The target was a DinB-like domain-containing protein from Spirochaetota.

Target sequence: MSFYTIKNELELFYDTLYEYEDLILQIPKKIIDYRPDTDSWTIREHIAHTADKELSEYITFISSITIQSTVDNDNFLACRKYDLNNIYNILDQIRKTRSLLYKQIKWINQNEWDSIFIGKTTGLRKPLTVWLDNFSNHGHEHLDYIKRNIKIWYEKNFSA

Starting nanobody binder, numbered sequentially along the chain: QVQLVESGGGLVQPGGSLRLSCAASGFTGRPNPMAWFRQAPGKEREGVSWLLDILGTTTYVDSVKDRFTISRHNANNTVYLQMNMLKPEDTAIYYCAAVGVDPRSEDRDPEEYWGQGTQVTVSS

Structure prediction before any mutation:
């Protein structure tokens, strides 16, 4: 993966967050808690899961690279600080986590990304390059589920 | 006043074409999505086509795919349904529907709005 390709993926973290926010702003509030079927999640659940997973991954990242934390780390490591009933509060948690991650990574020389290993279990740690790609893909996966929920709701419920 | 006004219906022979229009007015901003529904005599109302600008896509019920095209003009809030290769089973009242914000609404939540319908009759 080229130096410029990895940098662009970090910028894409903010692109997917913008897209989450834009979709939530444009849809009727009743769609946020619509469950397409018993095996599917609501939009709120997808966003909350994304917030929780990204926070967990950030904590793993910090513990993998250093014991030393930035000043913002202690405030954030008080952990899940959002009201599940307030979708914008959940989105703010995602924004905070991604901002903290970006601030840490931008000071790491990209030539060193394949030499830094992230993970809770020593034998299963991944190079930072791979770890970042997985982090980004997870955000995109849940964005796709959200879009599918919106499409299904309009196709099935708009007529009612 | 929020309004959806359909036009362009009429009588046409099988294989013919019609273009329906739906003019949207009175909304805060541009309504999104906009859609066409139809109701044939003795049947339930069914979705025909959706312009899902929020997702960047258009969708059609299978029975009209490749024959009908939904579109919007950039210069106005008018949505069109171009109907080609019309069949007797396309005979129905066609309704325009939209999701949008009424500027007089307190919570500004998008809501569903419906036109009064326009008749399309395809007869041999």
């Amino acid at each position: 993966m080229s130096f410029y390709t990895i940098k662009n993926e970090l910028e894409l973290f903010y692109d997917t967050l913008y897209e989450y926010e834009d979709l939530i702003l444009q849809i009727p509030k009743k769609i946020i808690d619509y469950r397409p079927d018993t095996d599917s999640w609501t939009i709120r659940e997808h966003i909350a899961h994304t917030a929780d997973k990204e926070l967990s991954e950030y904590i793993t990242f910090i513990s993998s690279i250093t014991i030393q934390s930035t000043v913002d780390n202690d405030n954030f490591l008080a952990c899940r600080k959002y009201d599940l009933n307030n979708i914008y509060n959940i989105l703010d948690q995602i924004r905070k986590t991604r901002s903290l991650l970006y601030k840490q990574i931008k000071w790491i020389n990209q030539n060193e990304w394949d030499s830094i290993f992230i993970g809770k279990t020593t034998g299963l740690r991944k190079p930072l390059t791979v770890w970042l790609d997985n982090f980004s893909n997870h955000g995109h996966e849940h964005l796709d589920y959200i879009k599918r929920n919106i499409k299904i709701w309009y196709e099935k419920n708009f007529s009612a | 006043q929020v309004q959806l006004v359909e036009s362009g219906g009429g009588l046409v022979q099988p294989g013919g074409s019609l273009r329906l229009s739906c003019a949207a007015s009175g909304f805060t901003g541009r309504p999104n999505p906009m859609a066409w529904f139809r109701q044939a005599p003795g049947k339930e109302r069914e979705g025909v086509s959706w312009l899902l600008d929020i997702l960047g896509t258009t969708t059609y019920v299978d029975s009209v795919k490749d024959r009908f095209t939904i579109s919007r003009h950039n210069a106005n809030n008018t949505v069109y349904l171009q109907m080609n290769m019309l069949k007797p089973e396309d005979t129905a009242i066609y309704y325009c529907a939209a999701v949008g914000v009424d500027p007089r609404s307190e919570d500004r939540d998008p809501e569903e709005y419906w036109g009064q319908g326009t008749q399309v009759t395809v007869s041999s």

All structures and effects on binding described here were predicted by a computer model, and none was measured in the laboratory.

## Design 1: Pro33Ala

With Pro33Ala in CDR1, the binder scored above the starting design, which was the first baseline. Proline had packed against target Tyr154, and alanine kept that contact. The neighbouring binder residue, Asn32, gave up a hydrogen bond to target Gln26 and formed one to Tyr154. Binder Leu52 also reached target Lys151, and binder Trp114 reached target Phe158. Removing the proline ring, which restricts the backbone, may have let the loop settle more closely around the tyrosine. This design became the baseline.

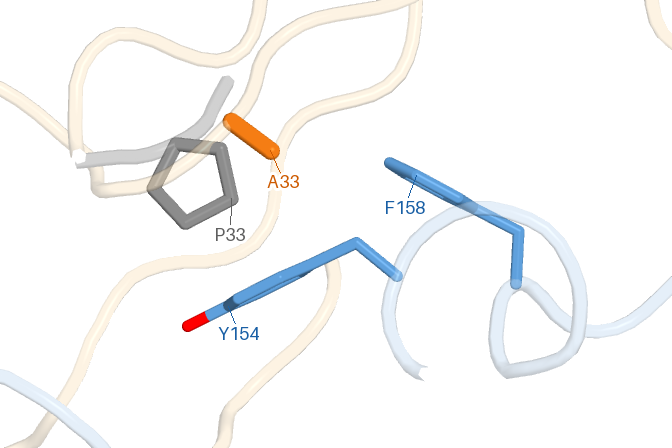
Pro33Ala beside target Tyr154 and Phe158, with the old side chain in gray, the new one in orange and target residues in blue. The close-ups each come from a single predicted structure, whose polar contacts are dashed; a bond that most other predictions lack is treated as absent in the text.

## Design 2: Leu52Ile

The CDR2 mutation Leu52Ile scored above the baseline. Both side chains lay against Lys151 and Tyr154 on a target helix. The new contacts appeared elsewhere, between binder Ile54 and target Ile150 and between binder Phe37 and target Ala160. Isoleucine is about as hydrophobic as leucine but branches nearer the backbone, so a subtle change of shape probably improved the fit. Ile52 was carried forward alongside Ala33.

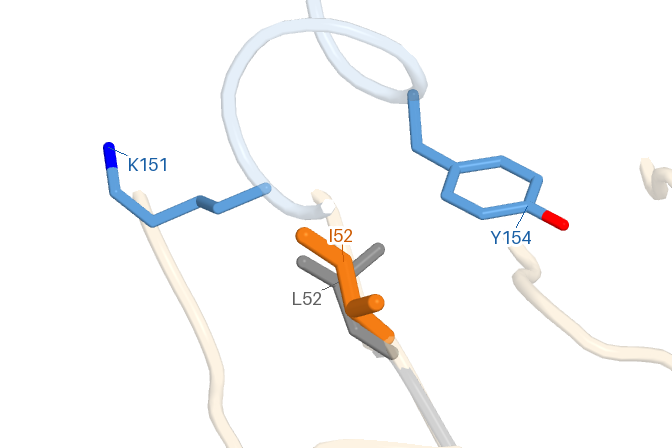
Leu52Ile with target Lys151 and Tyr154.

## Design 3: Arg108Lys

Arg108Lys, in CDR3, scored below the baseline. The arginine had hydrogen-bonded to the target backbone at Ile24, Leu25 and Ile27 while packing against the latter two. Lysine made no lasting contact. Binder Val99 and Asp109 gained contacts around target Pro28, but binder Asn32 lost its hold on target Tyr154. Positive charge alone was apparently insufficient, perhaps because lysine's single amino group cannot span several backbone carbonyls as a guanidinium group can. The mutation was discarded.

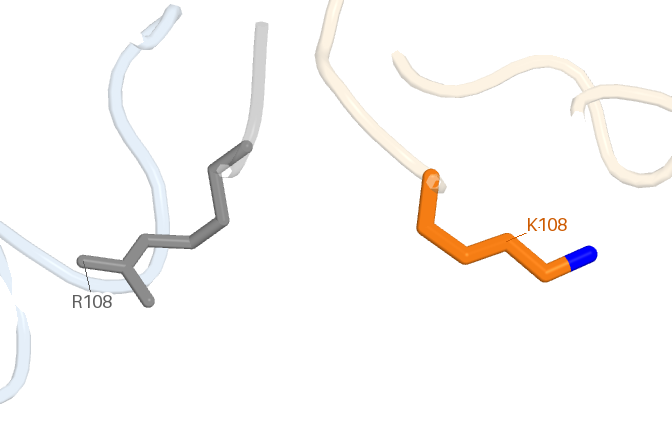
Arg108Lys, with the old binder superimposed on the new pose and no target residue near enough to be drawn.

## Design 4: Arg108His

Histidine at the same position, Arg108His, also scored below the baseline. It only grazed target Pro28, and the arginine's backbone hydrogen bonds were gone. Histidine can donate hydrogen bonds, but it was probably too short to reach the same acceptors. Arg108 stayed.

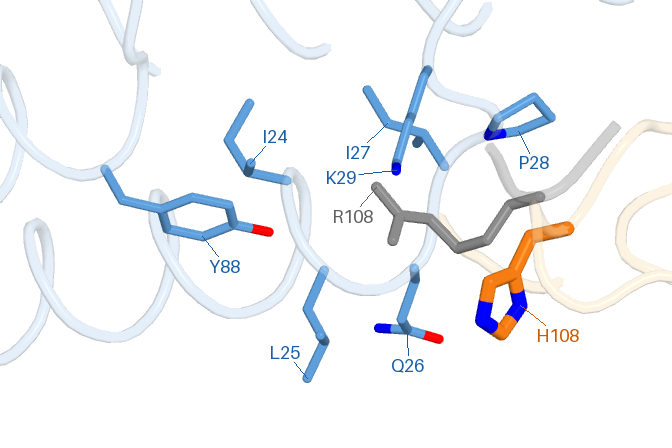
Arg108His with target Ile24 through Lys29 and Tyr88.

## Design 5: Ala98Val

Ala98Val, at the base of CDR3, scored about level with the baseline. Alanine and valine each only brushed target Phe158. The added methyl groups found no further contact, suggesting that this position contributed little to the interface. The baseline kept Ala98.

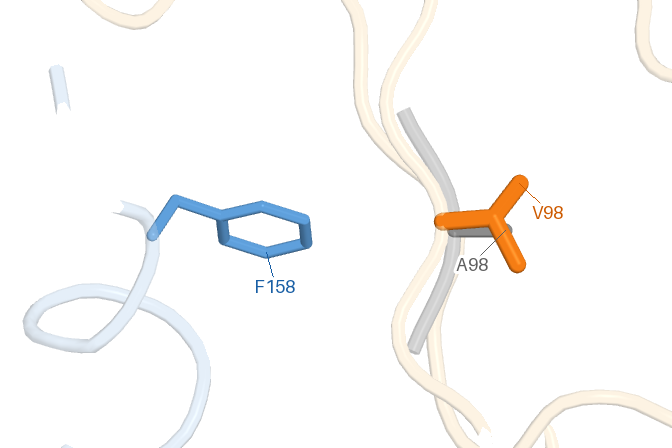
Ala98Val beside target Phe158.

## Design 6: Pro110Tyr

The design carrying Pro110Tyr in CDR3 scored far below the baseline. Tyrosine packed against the same target residues as proline: Pro28, Lys30 and Trp153. Nearby, however, binder Asp107 lost its backbone hydrogen bond, salt bridge and packing with target Lys29. The compact, rigid proline may have shaped the loop so that Asp107 could reach its partner. Preserving a residue's own contacts did not protect those of its neighbours, and the mutation was dropped.

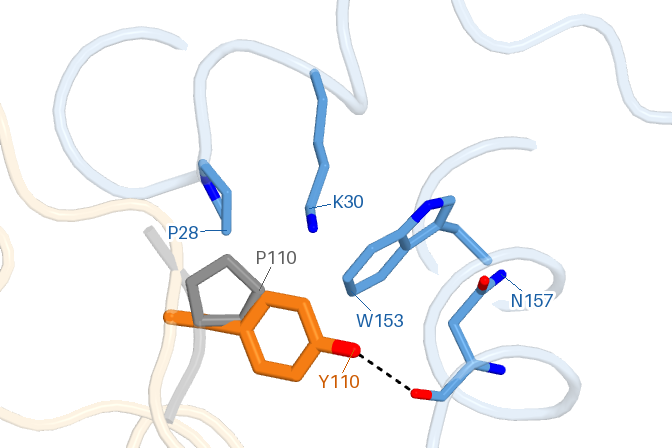
Pro110Tyr among target Pro28, Lys30, Trp153 and Asn157.

## Design 7: Asn32Asp

Asn32Asp, in CDR1, scored far below the baseline. Asparagine had linked two parts of the target by hydrogen-bonding to the Gln26 backbone and to Tyr154. Aspartate still packed against the tyrosine but made neither bond. Binder Ile54 shifted from target Ile150 to Ile27, and binder Asp107 lost contacts with target Lys29. Although similar in shape to an amide, a carboxylate cannot donate to a backbone carbonyl and is costly to bury, which plausibly explains the result. Asn32 was retained.

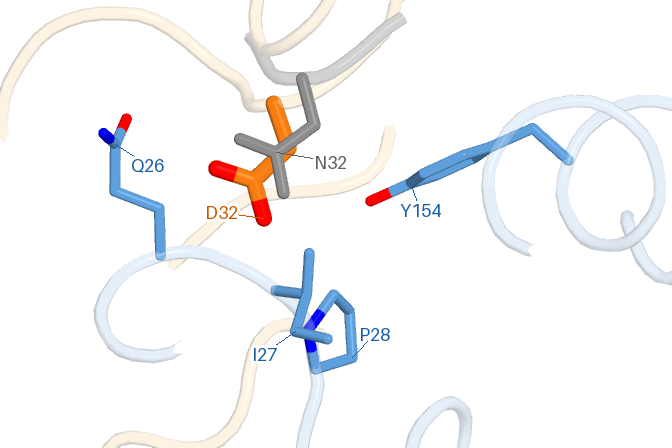
Asn32Asp with target Gln26, Ile27, Pro28 and Tyr154.

## Design 8: Arg108Ser

With Arg108Ser, the binder scored far below the baseline. Serine made no persistent contact in place of the arginine's, and adjacent binder Asp107 lost its grip on target Lys29. Such a short side chain probably left this stretch of CDR3 unanchored, with nothing elsewhere to compensate. The baseline was unchanged.

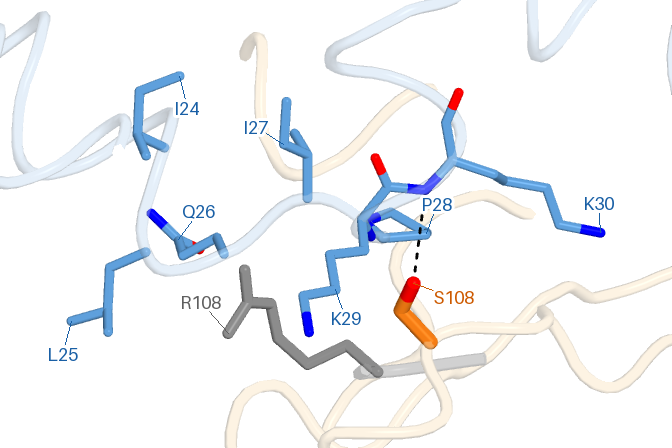
Arg108Ser with target Ile24 through Lys30.

## Design 9: Val101Glu

Another CDR3 mutation, Val101Glu, scored far below the baseline. Valine had rested on target Pro28, whereas glutamate found no stable partner. Binder Val99 and Asp109 picked up contacts with that proline, but binder Asn32 separated from target Tyr154, and binder Phe37 from target Ala160. A proline ring offers a nonpolar surface with nothing to offset a charge, so valine was probably the better match and was kept.

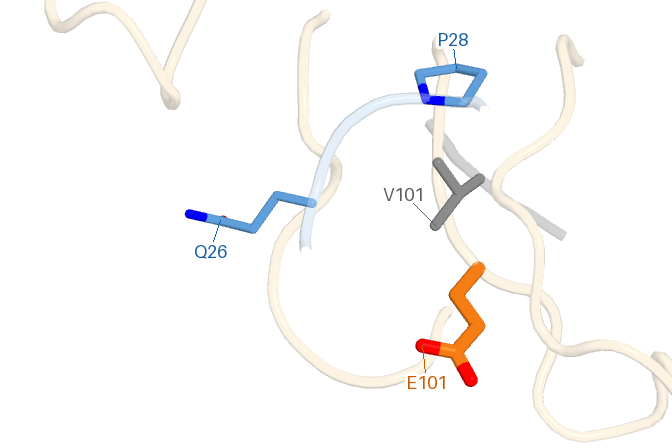
Val101Glu near target Gln26 and Pro28.

## Design 10: Asn32Gly + Leu55Ser

Together, Asn32Gly + Leu55Ser, in CDR1 and CDR2, scored far below the baseline. The complex could not be placed with confidence, so no new contacts could be assigned. Glycine removed the amide that had bonded to target Gln26 and Tyr154. Serine replaced a leucine that had covered target Ile150 and the neighbouring Lys147 and Lys151, whose long stems can pack against nonpolar groups. Either loss could have mattered, and neither mutation was adopted.

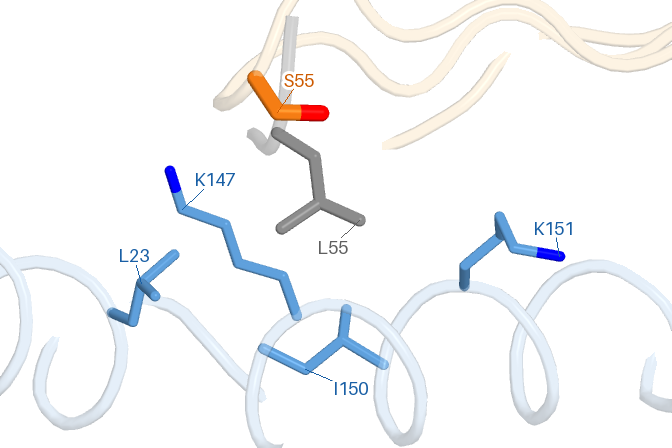
Leu55Ser with target Leu23, Lys147, Ile150 and Lys151, the variant being superimposed on the earlier design's pose.

## Design 11: Ile54Thr + Pro110Asp

The pair Ile54Thr + Pro110Asp scored far below the baseline, again without a reliable binding pose. In CDR2, Ile54 had packed against target Gln26, Ile150 and Tyr154, while Pro110 in CDR3 had met target Pro28, Lys30 and Trp153. Both mutations put polar groups where nonpolar ones had been, a likely disadvantage, although their effects could not be separated. Both were discarded.

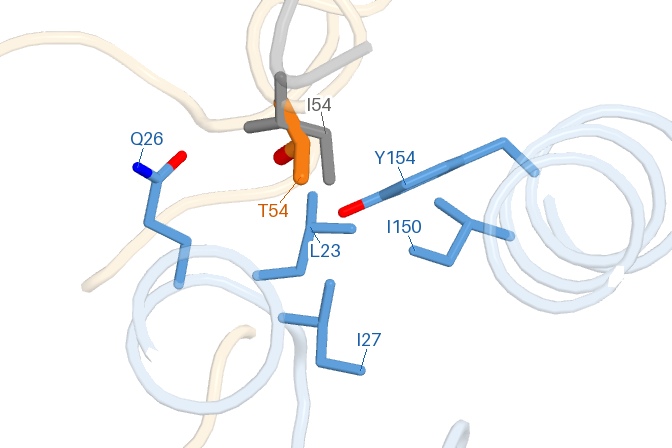
Ile54Thr with target Leu23, Gln26, Ile27, Ile150 and Tyr154.

## Design 12: Arg108Tyr

Arg108Tyr scored far below the baseline. Tyrosine formed no consistent contact in place of the arginine's hydrogen bonds and packing. The salt bridge from binder Asp107 to target Lys29 disappeared, as did the contacts of binder Phe37 and Ile54 with target Ala160 and Ile150, respectively. In this setting, aromatic bulk apparently could not make up for the lost anchor, and the baseline stood.

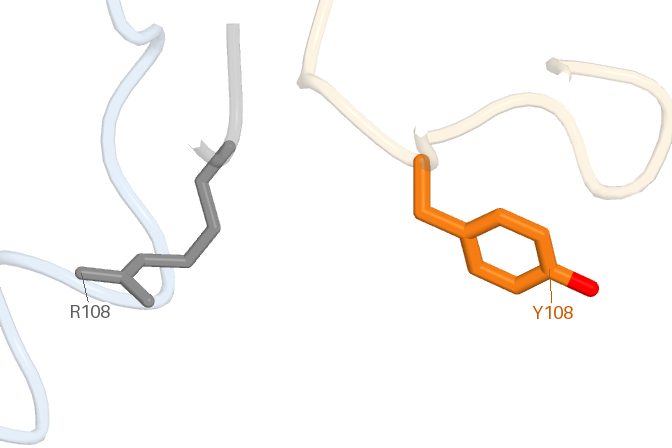
Arg108Tyr, with the old binder overlaid on the new pose and no target residue within drawing distance.

## Design 13: Ile54Val + Arg108Gln

Combining Ile54Val + Arg108Gln gave a design that scored below the baseline. The shorter valine kept target Gln26 and gained Ile27, but no longer reached Ile150 or Tyr154. Glutamine made no lasting contact in place of the arginine's. Binder Trp50 gained a hydrogen bond to the backbone of target Tyr154, while binder Asn32 lost its contacts with that residue. Both mutations removed interactions, so either may have contributed, and neither was kept.

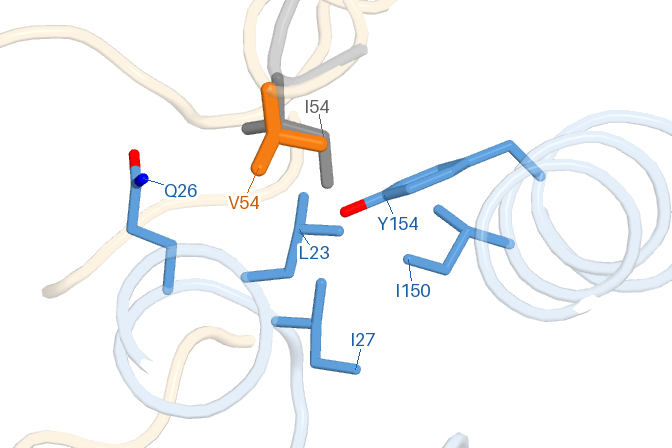
Ile54Val with target Leu23, Gln26, Ile27, Ile150 and Tyr154.

## Design 14: Val99His + Arg108Tyr

The CDR3 pair Val99His + Arg108Tyr scored above the baseline. Valine had packed against target Tyr154 and Phe158. Histidine kept both contacts, added Trp153 and hydrogen-bonded to the backbone of Asn157. Binder Tyr108 lacked the arginine's hydrogen bonds but now lay against target Gln26. Binder Ile54 lost contact with target Tyr154, and the salt bridge from binder Asp107 to target Lys29 was also lost.

This design differed from design 12 only by His99, so histidine accounted for the recovery when Tyr108 was present. Its flat, polar ring probably suited the aromatic cluster and supplied an alternative anchor for CDR3. His99 was not tested with Arg108, leaving it unknown whether the tyrosine helped. Both mutations entered the baseline.

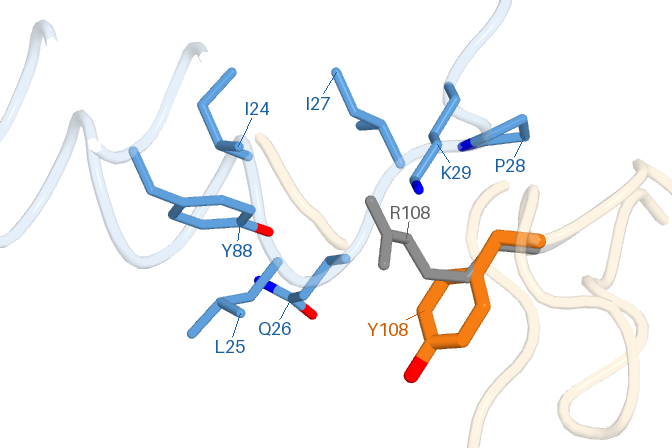
Arg108Tyr with target Ile24 through Lys29 and Tyr88.

## Design 15: Leu55Pro + Glu112Val

Leu55Pro + Glu112Val, in CDR2 and CDR3, scored far below the baseline. Proline kept the leucine's contacts with target Lys147 and Ile150 but exchanged Lys151 for Leu23. Valine still packed against target Phe158, yet lost the glutamate's hydrogen bonds to the side chain and backbone of Ser159. Binder Asn32 also moved from target Tyr154 toward Pro28. A constrained CDR2 backbone, the missing polar bonds or both may have been responsible. Neither mutation was carried forward.

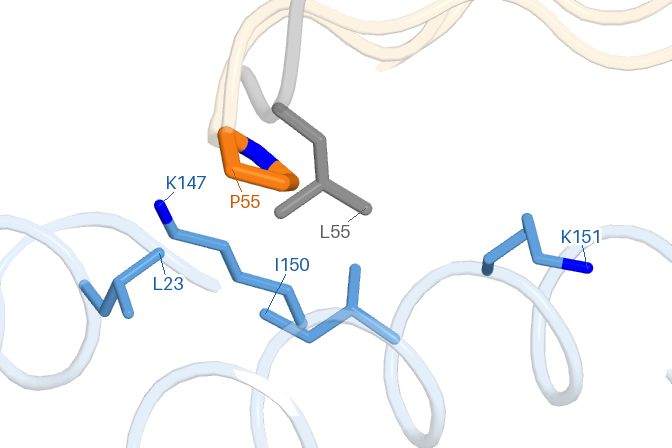
Leu55Pro with target Leu23, Lys147, Ile150 and Lys151.

## The final design and the target's preferences

Design 14 was the best overall, carrying Pro33Ala + Leu52Ile + Val99His + Arg108Tyr. It scored far above the starting design and had a confidently predicted interface.

Final sequence: QVQLVESGGGLVQPGGSLRLSCAASGFTGRPNAMAWFRQAPGKEREGVSWLIDILGTTTYVDSVKDRFTISRHNANNTVYLQMNMLKPEDTAIYYCAAHGVDPRSEDYDPEEYWGQGTQVTVSS

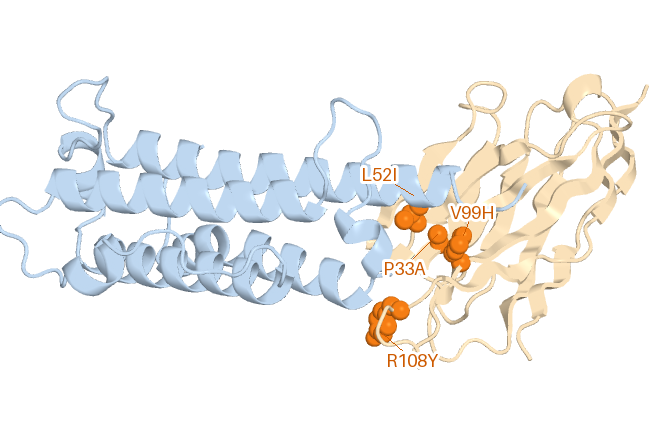
The final complex, with the target in pale blue, the binder in pale orange and side chains that differ from the start as orange spheres.

The predictions favored a binder that enclosed target Trp153, Tyr154 and Phe158 while also holding the segment from Gln26 to Lys30. Around the aromatic residues, they favored a small Ala33, a hydrogen-bonding amide at Asn32 and, at least alongside Tyr108, a polar ring at His99. Binder Phe37, Trp50 and Trp114 surrounded target Phe158, with Glu112 bonding to target Ser159. Aliphatic side chains at binder positions 52, 54 and 55 suited the target helix bearing Ile150 and Lys151, although the evidence for 54 and 55 came from paired mutations. Compact, nonpolar Val101 and Pro110 suited target Pro28, while binder Asp107 held the backbone of target Lys29.

The predictions disfavored acidic residues at binder positions 32 and 101, a bulky ring at 110, and replacing Arg108 without a compensating contact such as those His99 provided.